Researcher: How does a binder cover a greasy patch of leucines and valines that has a tryptophan and charged side chains mixed in? That is the problem posed by this largely helical site on an HTH arsR-type domain-containing protein.

The target sequence is: MRILEAQEPKWRRMLLSVLSALAEPTRLEAMRLLRDGNEHCVCELMERIGATQSRMSRHMRVLKDAGLVIDRRDRQWVRYRLNPTMPAEIALVLEAIVRVGSANDRSAA

The starting minibinder, 73 residues long, is: DEDEMSKEDLALVEALIAVFGDIATILNGSAKEVKEIFKKIKKVLKSKGDKELVKILEFYFKRLIKKFEKKNQ

The predicted pose of the binder on its target:
Amino acid sequence: MRILEAQEPKWRRMLLSVLSALAEPTRLEAMRLLRDGNEHCVCELMERIGATQSRMSRHMRVLKDAGLVIDRRDRQWVRYRLNPTMPAEIALVLEAIVRVGSANDRSAA
Amino acid sequence: DEDEMSKEDLALVEALIAVFGDIATILNGSAKEVKEIFKKIKKVLKSKGDKELVKILEFYFKRLIKKFEKKNQ
């Protein structure tokens, strides 16, 4: 217990990592697509965002390392979804960011 | 790392301000929308007891928002 808490304030690093991961247009758009709560394969993200496979995979790793997404191996695919164990406070920050620019937020699409 | 405000804390503040500025630029949102995002960030920091960090960030945020509002006038 104290050993784990003796380490640097990890939640400050988590907040910085989350914000840094969202400070990139491709990653921000990926998070908007994942906002629907579904799993998405990297190929679908590539197609909808218009990024190359290597660039998309690199971006998804950044999001995963920041704790924003998790991956799951599904046979020959990697699927991504929002991290279900994301701290609630971080989830509120994420939502406030990804809803900007979405007129009426409920995205008719 | 034994300063009153440690070098690590200063680096954290600078990084947060820079990253928040980058996010606000990417979003190209209204000043109102940018203020809402900052309110959520403050809520996280307050919930963890980081009152000093909140005060410092508020100081820099006011400057950032002022620049943003001037561009929109």
């Amino acid at each position: 217990m104290r050993i784990l808490e003796a380490q640097e304030p990890k939640w400050r690093r988590m907040l910085l990592s989350v914000l840094s991961a969202l400070a990139e247009p491709t990653r921000l758009e990926a998070m908007r697509l994942l906002r629907d709560g579904n799993e998405h394969c990297v190929c679908e993200l590539m197609e909808r965002i218009g990024a190359t496979q290597s660039r998309m995979s690199r971006h998804m790793r950044v999001l995963k390392d920041a704790g924003l997404v998790i991956d799951r191996r599904d046979r020959q695919w990697v699927r991504y979804r929002l991290n279900p164990t994301m701290p609630a406070e971080i989830a509120l920050v994420l939502e406030a960011i990804v809803r900007v620019g979405s007129a009426n937020d409920r995205s008719a699409a | 790392d034994e300063d009153e405000m440690s070098k690590e804390d200063l680096a954290l503040v600078e990084a947060l301000i820079a990253v928040f500025g980058d996010i606000a630029t990417i979003l190209n949102g209204s000043a109102k929308e940018v203020k809402e995002i900052f309110k959520k960030i403050k809520k996280v920091l307050k919930s963890k007891g980081d009152k000093e960090l909140v005060k410092i960030l508020e100081f820099y945020f006011k400057r950032l928002i002022k620049k943003f509002e001037k561009k929109n006038q």

Modeller: It lays two helices across the patch, while its D9 and D50 form salt bridges with target R12. All structures and changes in binding here are predictions, not measurements.

Researcher: What is the expected outcome of N28K relative to the starting design?

Modeller: Likely comparable, so the starting design stays. Neither asparagine nor lysine at this binder loop position makes lasting contact with the target. Elsewhere, binder L53 gains contact with target R12, without evident benefit.

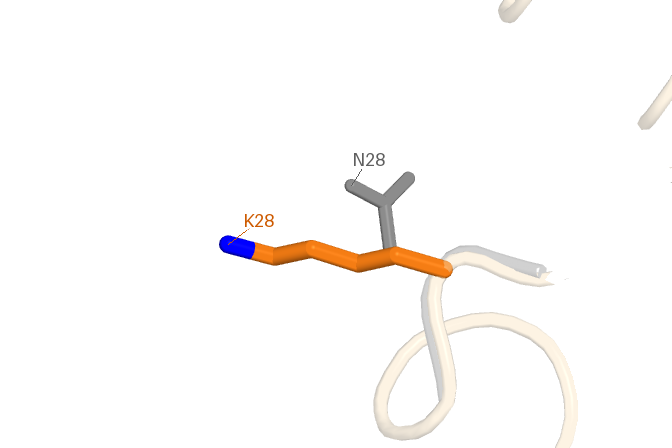
N28K has no target residue near enough to draw; close-ups show the old side chain in gray, the new in orange and target residues in blue. The close-ups each come from a single predicted structure, whose polar contacts are dashed; the discussion ignores those that don't recur across predictions.

Researcher: Would adopting V19D/L45F improve our binder?

Modeller: No, a large setback is predicted. In binder helix 1, V19 rests against target L19 and S20, and aspartate loses both contacts. In helix 2, F45 keeps leucine's contacts with target W11 and L15 and adds E89. Placing a charge against a hydrophobic surface is the likelier culprit, though the paired swaps leave that unproven.

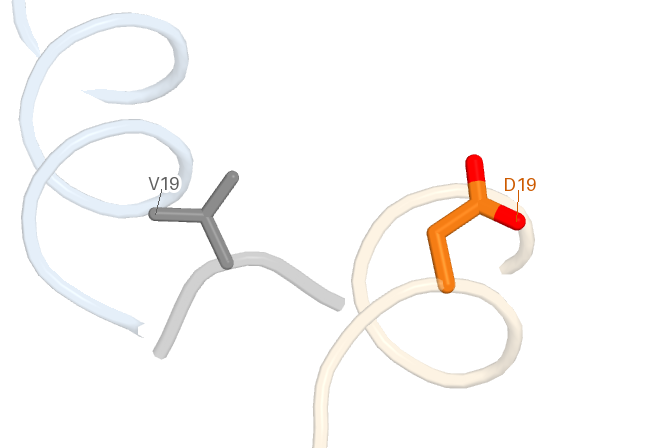
V19D, with the old binder laid onto the new pose and no target residue near enough to draw.

Researcher: Does E8Q/V44D make the binder stickier?

Modeller: No, far less sticky in the prediction, with no reliable bound arrangement. Binder E8 in helix 1 has no stable contact to lose, whereas V44 in helix 2 meets target W11 and E89. Aspartate there might remove hydrophobic contact and repel the glutamate, but the two swaps cannot be separated.

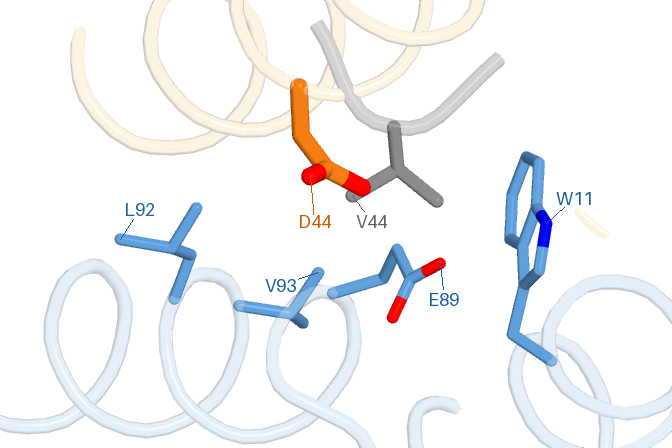
V44D with target W11, E89, L92 and V93.

Researcher: How should V19L compare with the best design so far?

Modeller: Binding is likely comparable, so valine stays. Leucine keeps target L19 and S20 and reaches target L16, which binder A15 stops touching. That looks like an even trade at a position with room for a slightly larger hydrophobic group.

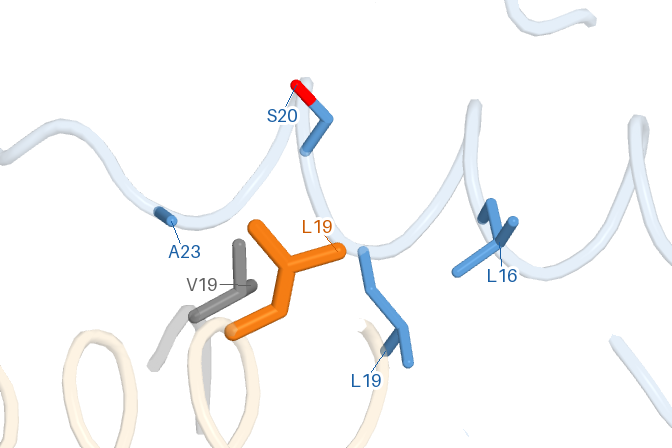
V19L with target L16, L19, S20 and A23.

Researcher: Would switching to the D50P candidate be an improvement?

Modeller: No, it is a large predicted setback. Binder D50, in a loop, touches target W11 as well as pairing with R12. With proline, the binder cannot be placed confidently. Its rigid ring may distort the loop, although there are no dependable new contacts to confirm this.

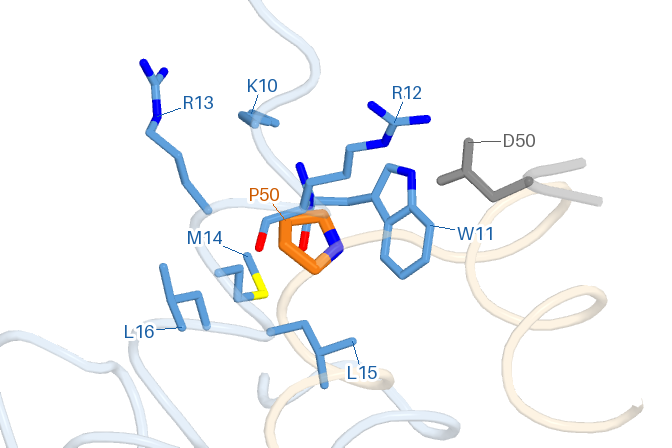
D50P laid onto the earlier design's pose, with target residues including W11, R12 and L15.

Researcher: Does S47A give a tighter grip?

Modeller: No, the modelled grip is about equal, and serine stays. Both side chains only graze target E89 from binder helix 2, so the hydroxyl appears to contribute little.

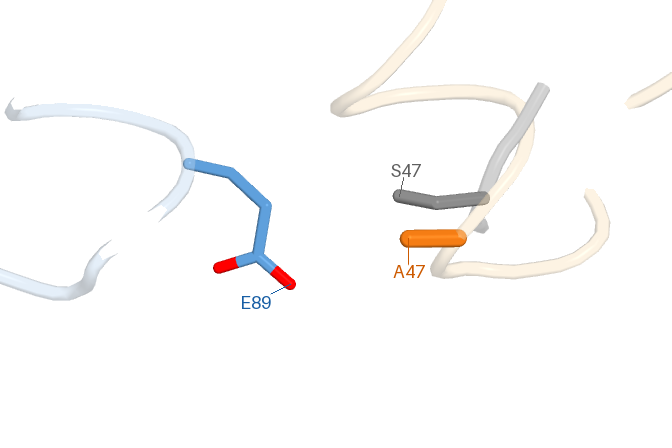
S47A with target E89.

Researcher: What binding outcome is expected for I23A?

Modeller: Likely much impaired. From binder helix 1, I23 nestles among target L19, L22, A23 and I97. The alanine candidate has no trustworthy bound position, plausibly because a lone methyl group leaves this hydrophobic hollow underfilled.

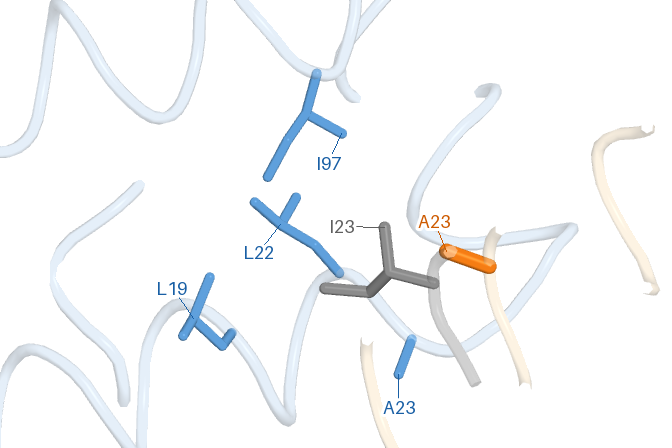
I23A laid onto the earlier design's pose, with target L19, L22, A23 and I97.

Researcher: Would L12I improve on the best design so far?

Modeller: No, it is predicted to be a lateral change and is not kept. Binder L12 in helix 1 lies against target R12 and L16. Isoleucine retains only R12, which binder L53 now touches too. Changing the branching seems to redistribute contact without a net gain.

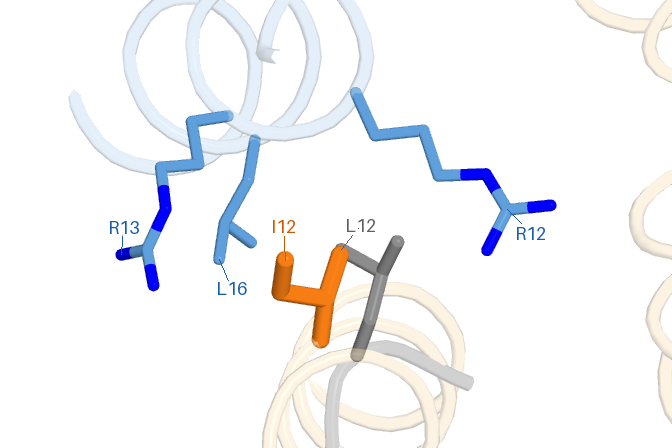
L12I with target R12, R13 and L16.

Researcher: Is the binder stickier with E33L/I41V?

Modeller: No, about equally sticky as modelled, so neither helix 2 swap is kept. Binder L33 touches target V100 as glutamate does. Binder V41 keeps isoleucine's contacts with target L19 and V93 and adds L15. Meanwhile, binder I23 loses target L19, L22 and I97, so gains and losses may cancel.

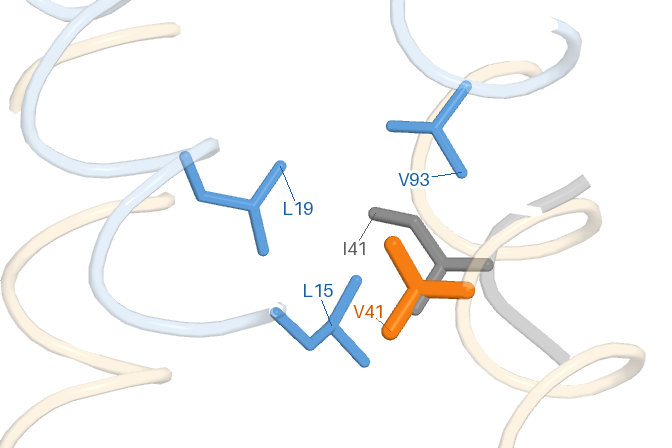
I41V with target L15, L19 and V93.

Researcher: How is D22T expected to affect binding?

Modeller: It likely impairs it. Binder D22 in helix 1 only brushes target A23, while threonine contacts A23 and P25 and hydrogen bonds to the A23 backbone. But contacts shift along the helix. Binder A11 gains target L16, binder L12 gains target L15, and binder A15 trades target L16 for L19. Binder L16 loses target L16, and binder V19 loses target S20. The new bond may come at the price of a poorer overall fit.

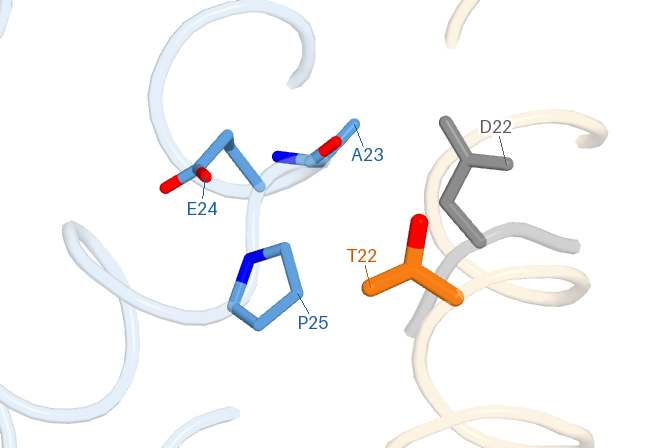
D22T, with the old binder laid onto the new pose, beside target A23, E24 and P25.

Researcher: Would moving to D50Q improve our binder?

Modeller: Yes, an improvement is predicted, making this the best design so far. Glutamine keeps the loop's contact with target W11 but gives up the salt bridge to R12. Binder V44 also loses target W11, and binder L45 loses target L15. These contacts do not explain the gain. The result does suggest that proline's trouble here goes beyond losing a charge.

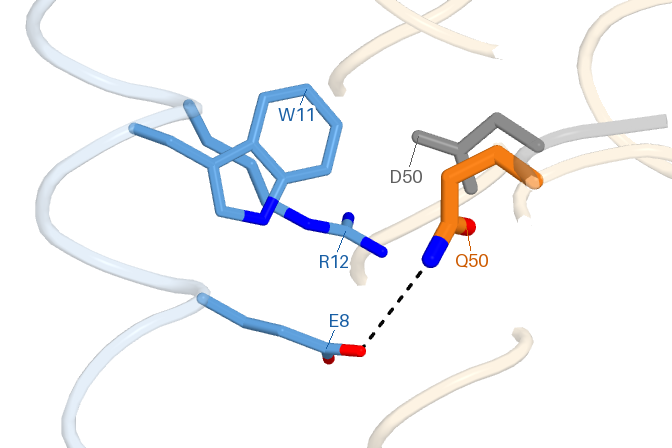
D50Q with target E8, W11 and R12.

Researcher: With D50Q carried forward, does L12F make it stickier?

Modeller: Yes, it is computed to be stickier and becomes the best design so far. Phenylalanine preserves leucine's contacts with target R12 and L16 and also reaches W11. Its broad ring plausibly suits a surface formed by tryptophan, leucine and the long arm of arginine.

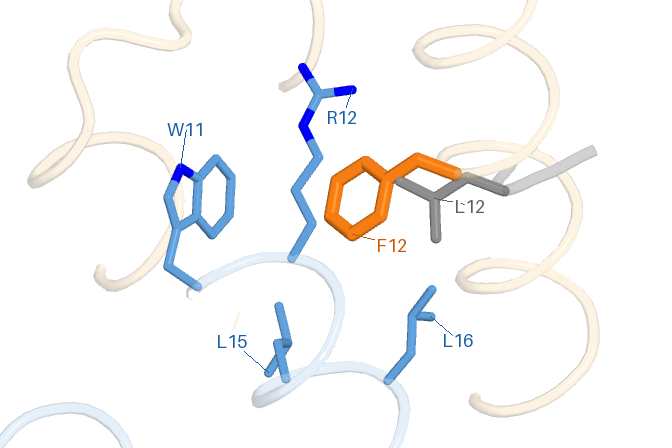
L12F with target W11, R12, L15 and L16.

Researcher: What is expected of F12G/E36D relative to that design?

Modeller: Binding is likely much impaired. Glycine loses the ring's contacts with target W11, R12 and L16, and may loosen binder helix 1. In helix 2, shortening E36 removes a faint touch on target A96, and binder K43 also loses target L92. The missing ring is the more obvious cause, but this candidate does not isolate it.

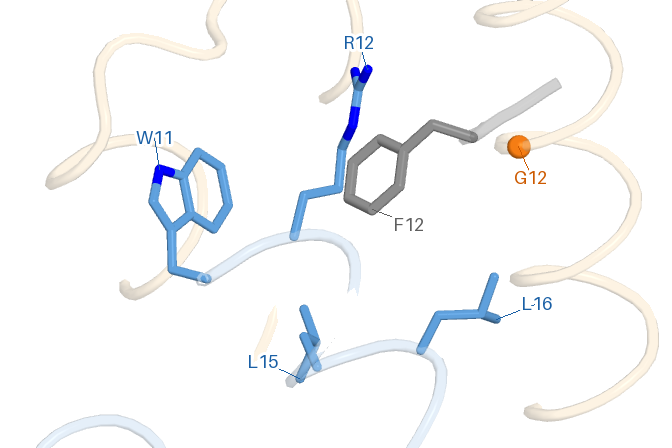
F12G with target W11, R12, L15 and L16.

Researcher: Would trading the best design so far for D9L/F12L help?

Modeller: No, a setback is predicted. In binder helix 1, L9 loses aspartate's salt bridge to target R12 and finds no lasting replacement. Binder L12 keeps target R12 and L16 but loses W11. Elsewhere, binder L45 regains target L15 and binder K43 loses target L92. Undoing L12F probably costs something, leaving the share due to D9L unclear.

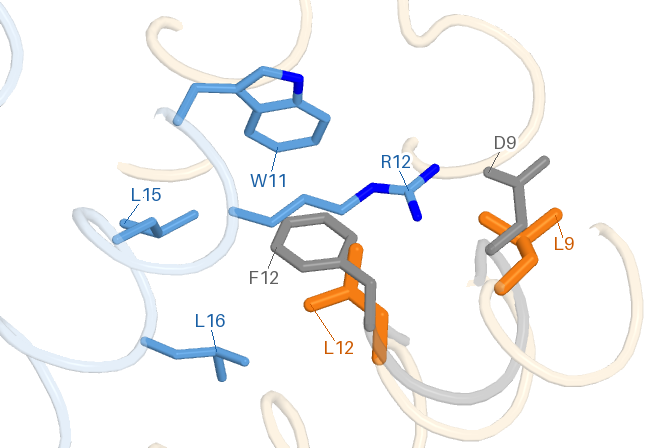
D9L/F12L with target W11, R12, L15 and L16.

Researcher: Does D9S alone make the binder stickier?

Modeller: No, it is predicted to be far less sticky, with no convincing placement on the target. Serine cannot replace the salt bridge to target R12, which may matter especially now that binder position 50 is neutral. The contacts do not explain why D9L/F12L, which also lacks that bridge, suffers less.

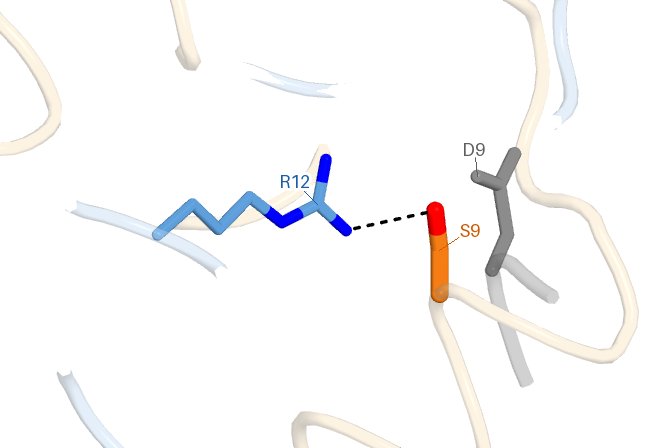
D9S with target R12.

Researcher: What is the binding forecast for L16V/G29A?

Modeller: Likely improved, and both swaps join the best design so far. In binder helix 1, leucine touches target L15 and L16, while valine keeps only the latter. At binder loop position 29, glycine and alanine alike just skim target V100. The contacts offer no clear reason for the gain, and neither swap can take the credit alone.

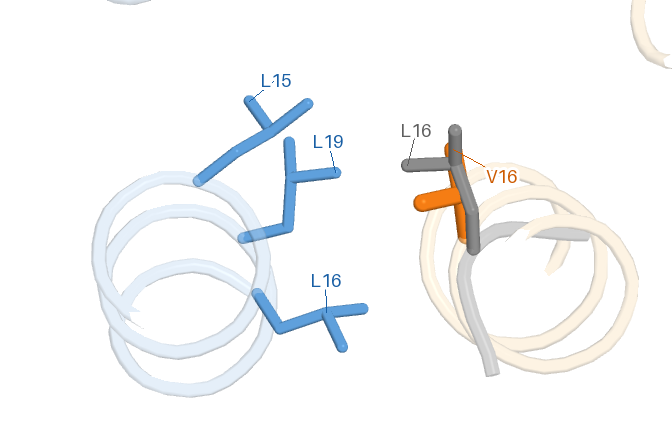
L16V with target L15, L16 and L19.

Researcher: Would adding I23Y improve on that?

Modeller: No, a large setback is expected. Isoleucine fits among target L19, L22, A23 and I97, whereas the tyrosine candidate has no reliable bound structure. Its ring and hydroxyl may be too bulky or polar. Together with I23A, this suggests a hollow that is selective about size and shape.

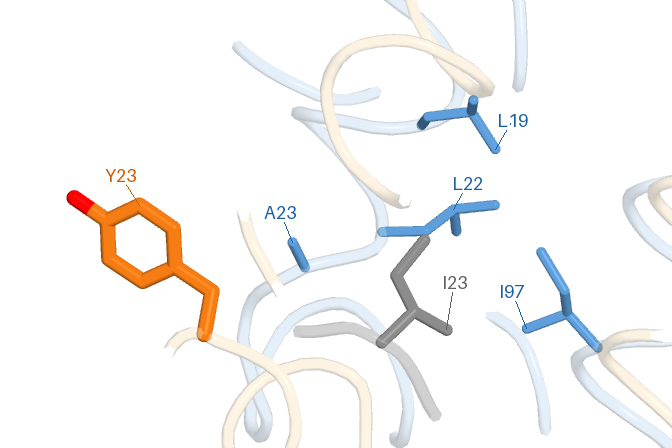
I23Y laid onto the earlier design's pose, with target L19, L22, A23 and I97.

Researcher: Which design is best overall?

Modeller: The one carrying L12F/L16V/G29A/D50Q. It is predicted to bind far better than the start, with a confidently modelled interface.

Its sequence is: DEDEMSKEDLAFVEAVIAVFGDIATILNASAKEVKEIFKKIKKVLKSKGQKELVKILEFYFKRLIKKFEKKNQ

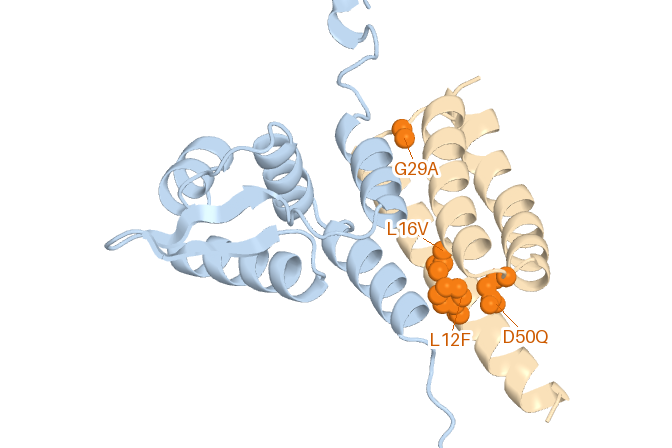
The whole final complex, with the target in pale blue, the binder in pale orange and the L12F/L16V/G29A/D50Q side chains as orange spheres.

Researcher: What does this target want from a binder?

Modeller: The predictions favor a hydrophobic face spread over two helices. At its center, binder position 23 does best with isoleucine among the residues tried, and position 19 accepts valine or leucine. Binder I26 and L27 cover target L28, while binder I37 and I41 extend the face over target V93, A96 and I97.

Around target W11 and R12, they favor a binder with aromatic F12, acidic D9 for the salt bridge and neutral Q50 in the loop. Binder V16 and A29 are favored as a pair, while the swaps tried at 28 and 47 make little difference.

They argue against a tiny or bulky side chain at binder position 23, proline at 50, losing the charge at 9, and threonine at 22 despite its hydrogen bond. Aspartate at 19 or 44 and glycine at 12 also look best avoided, though that evidence comes only from paired swaps.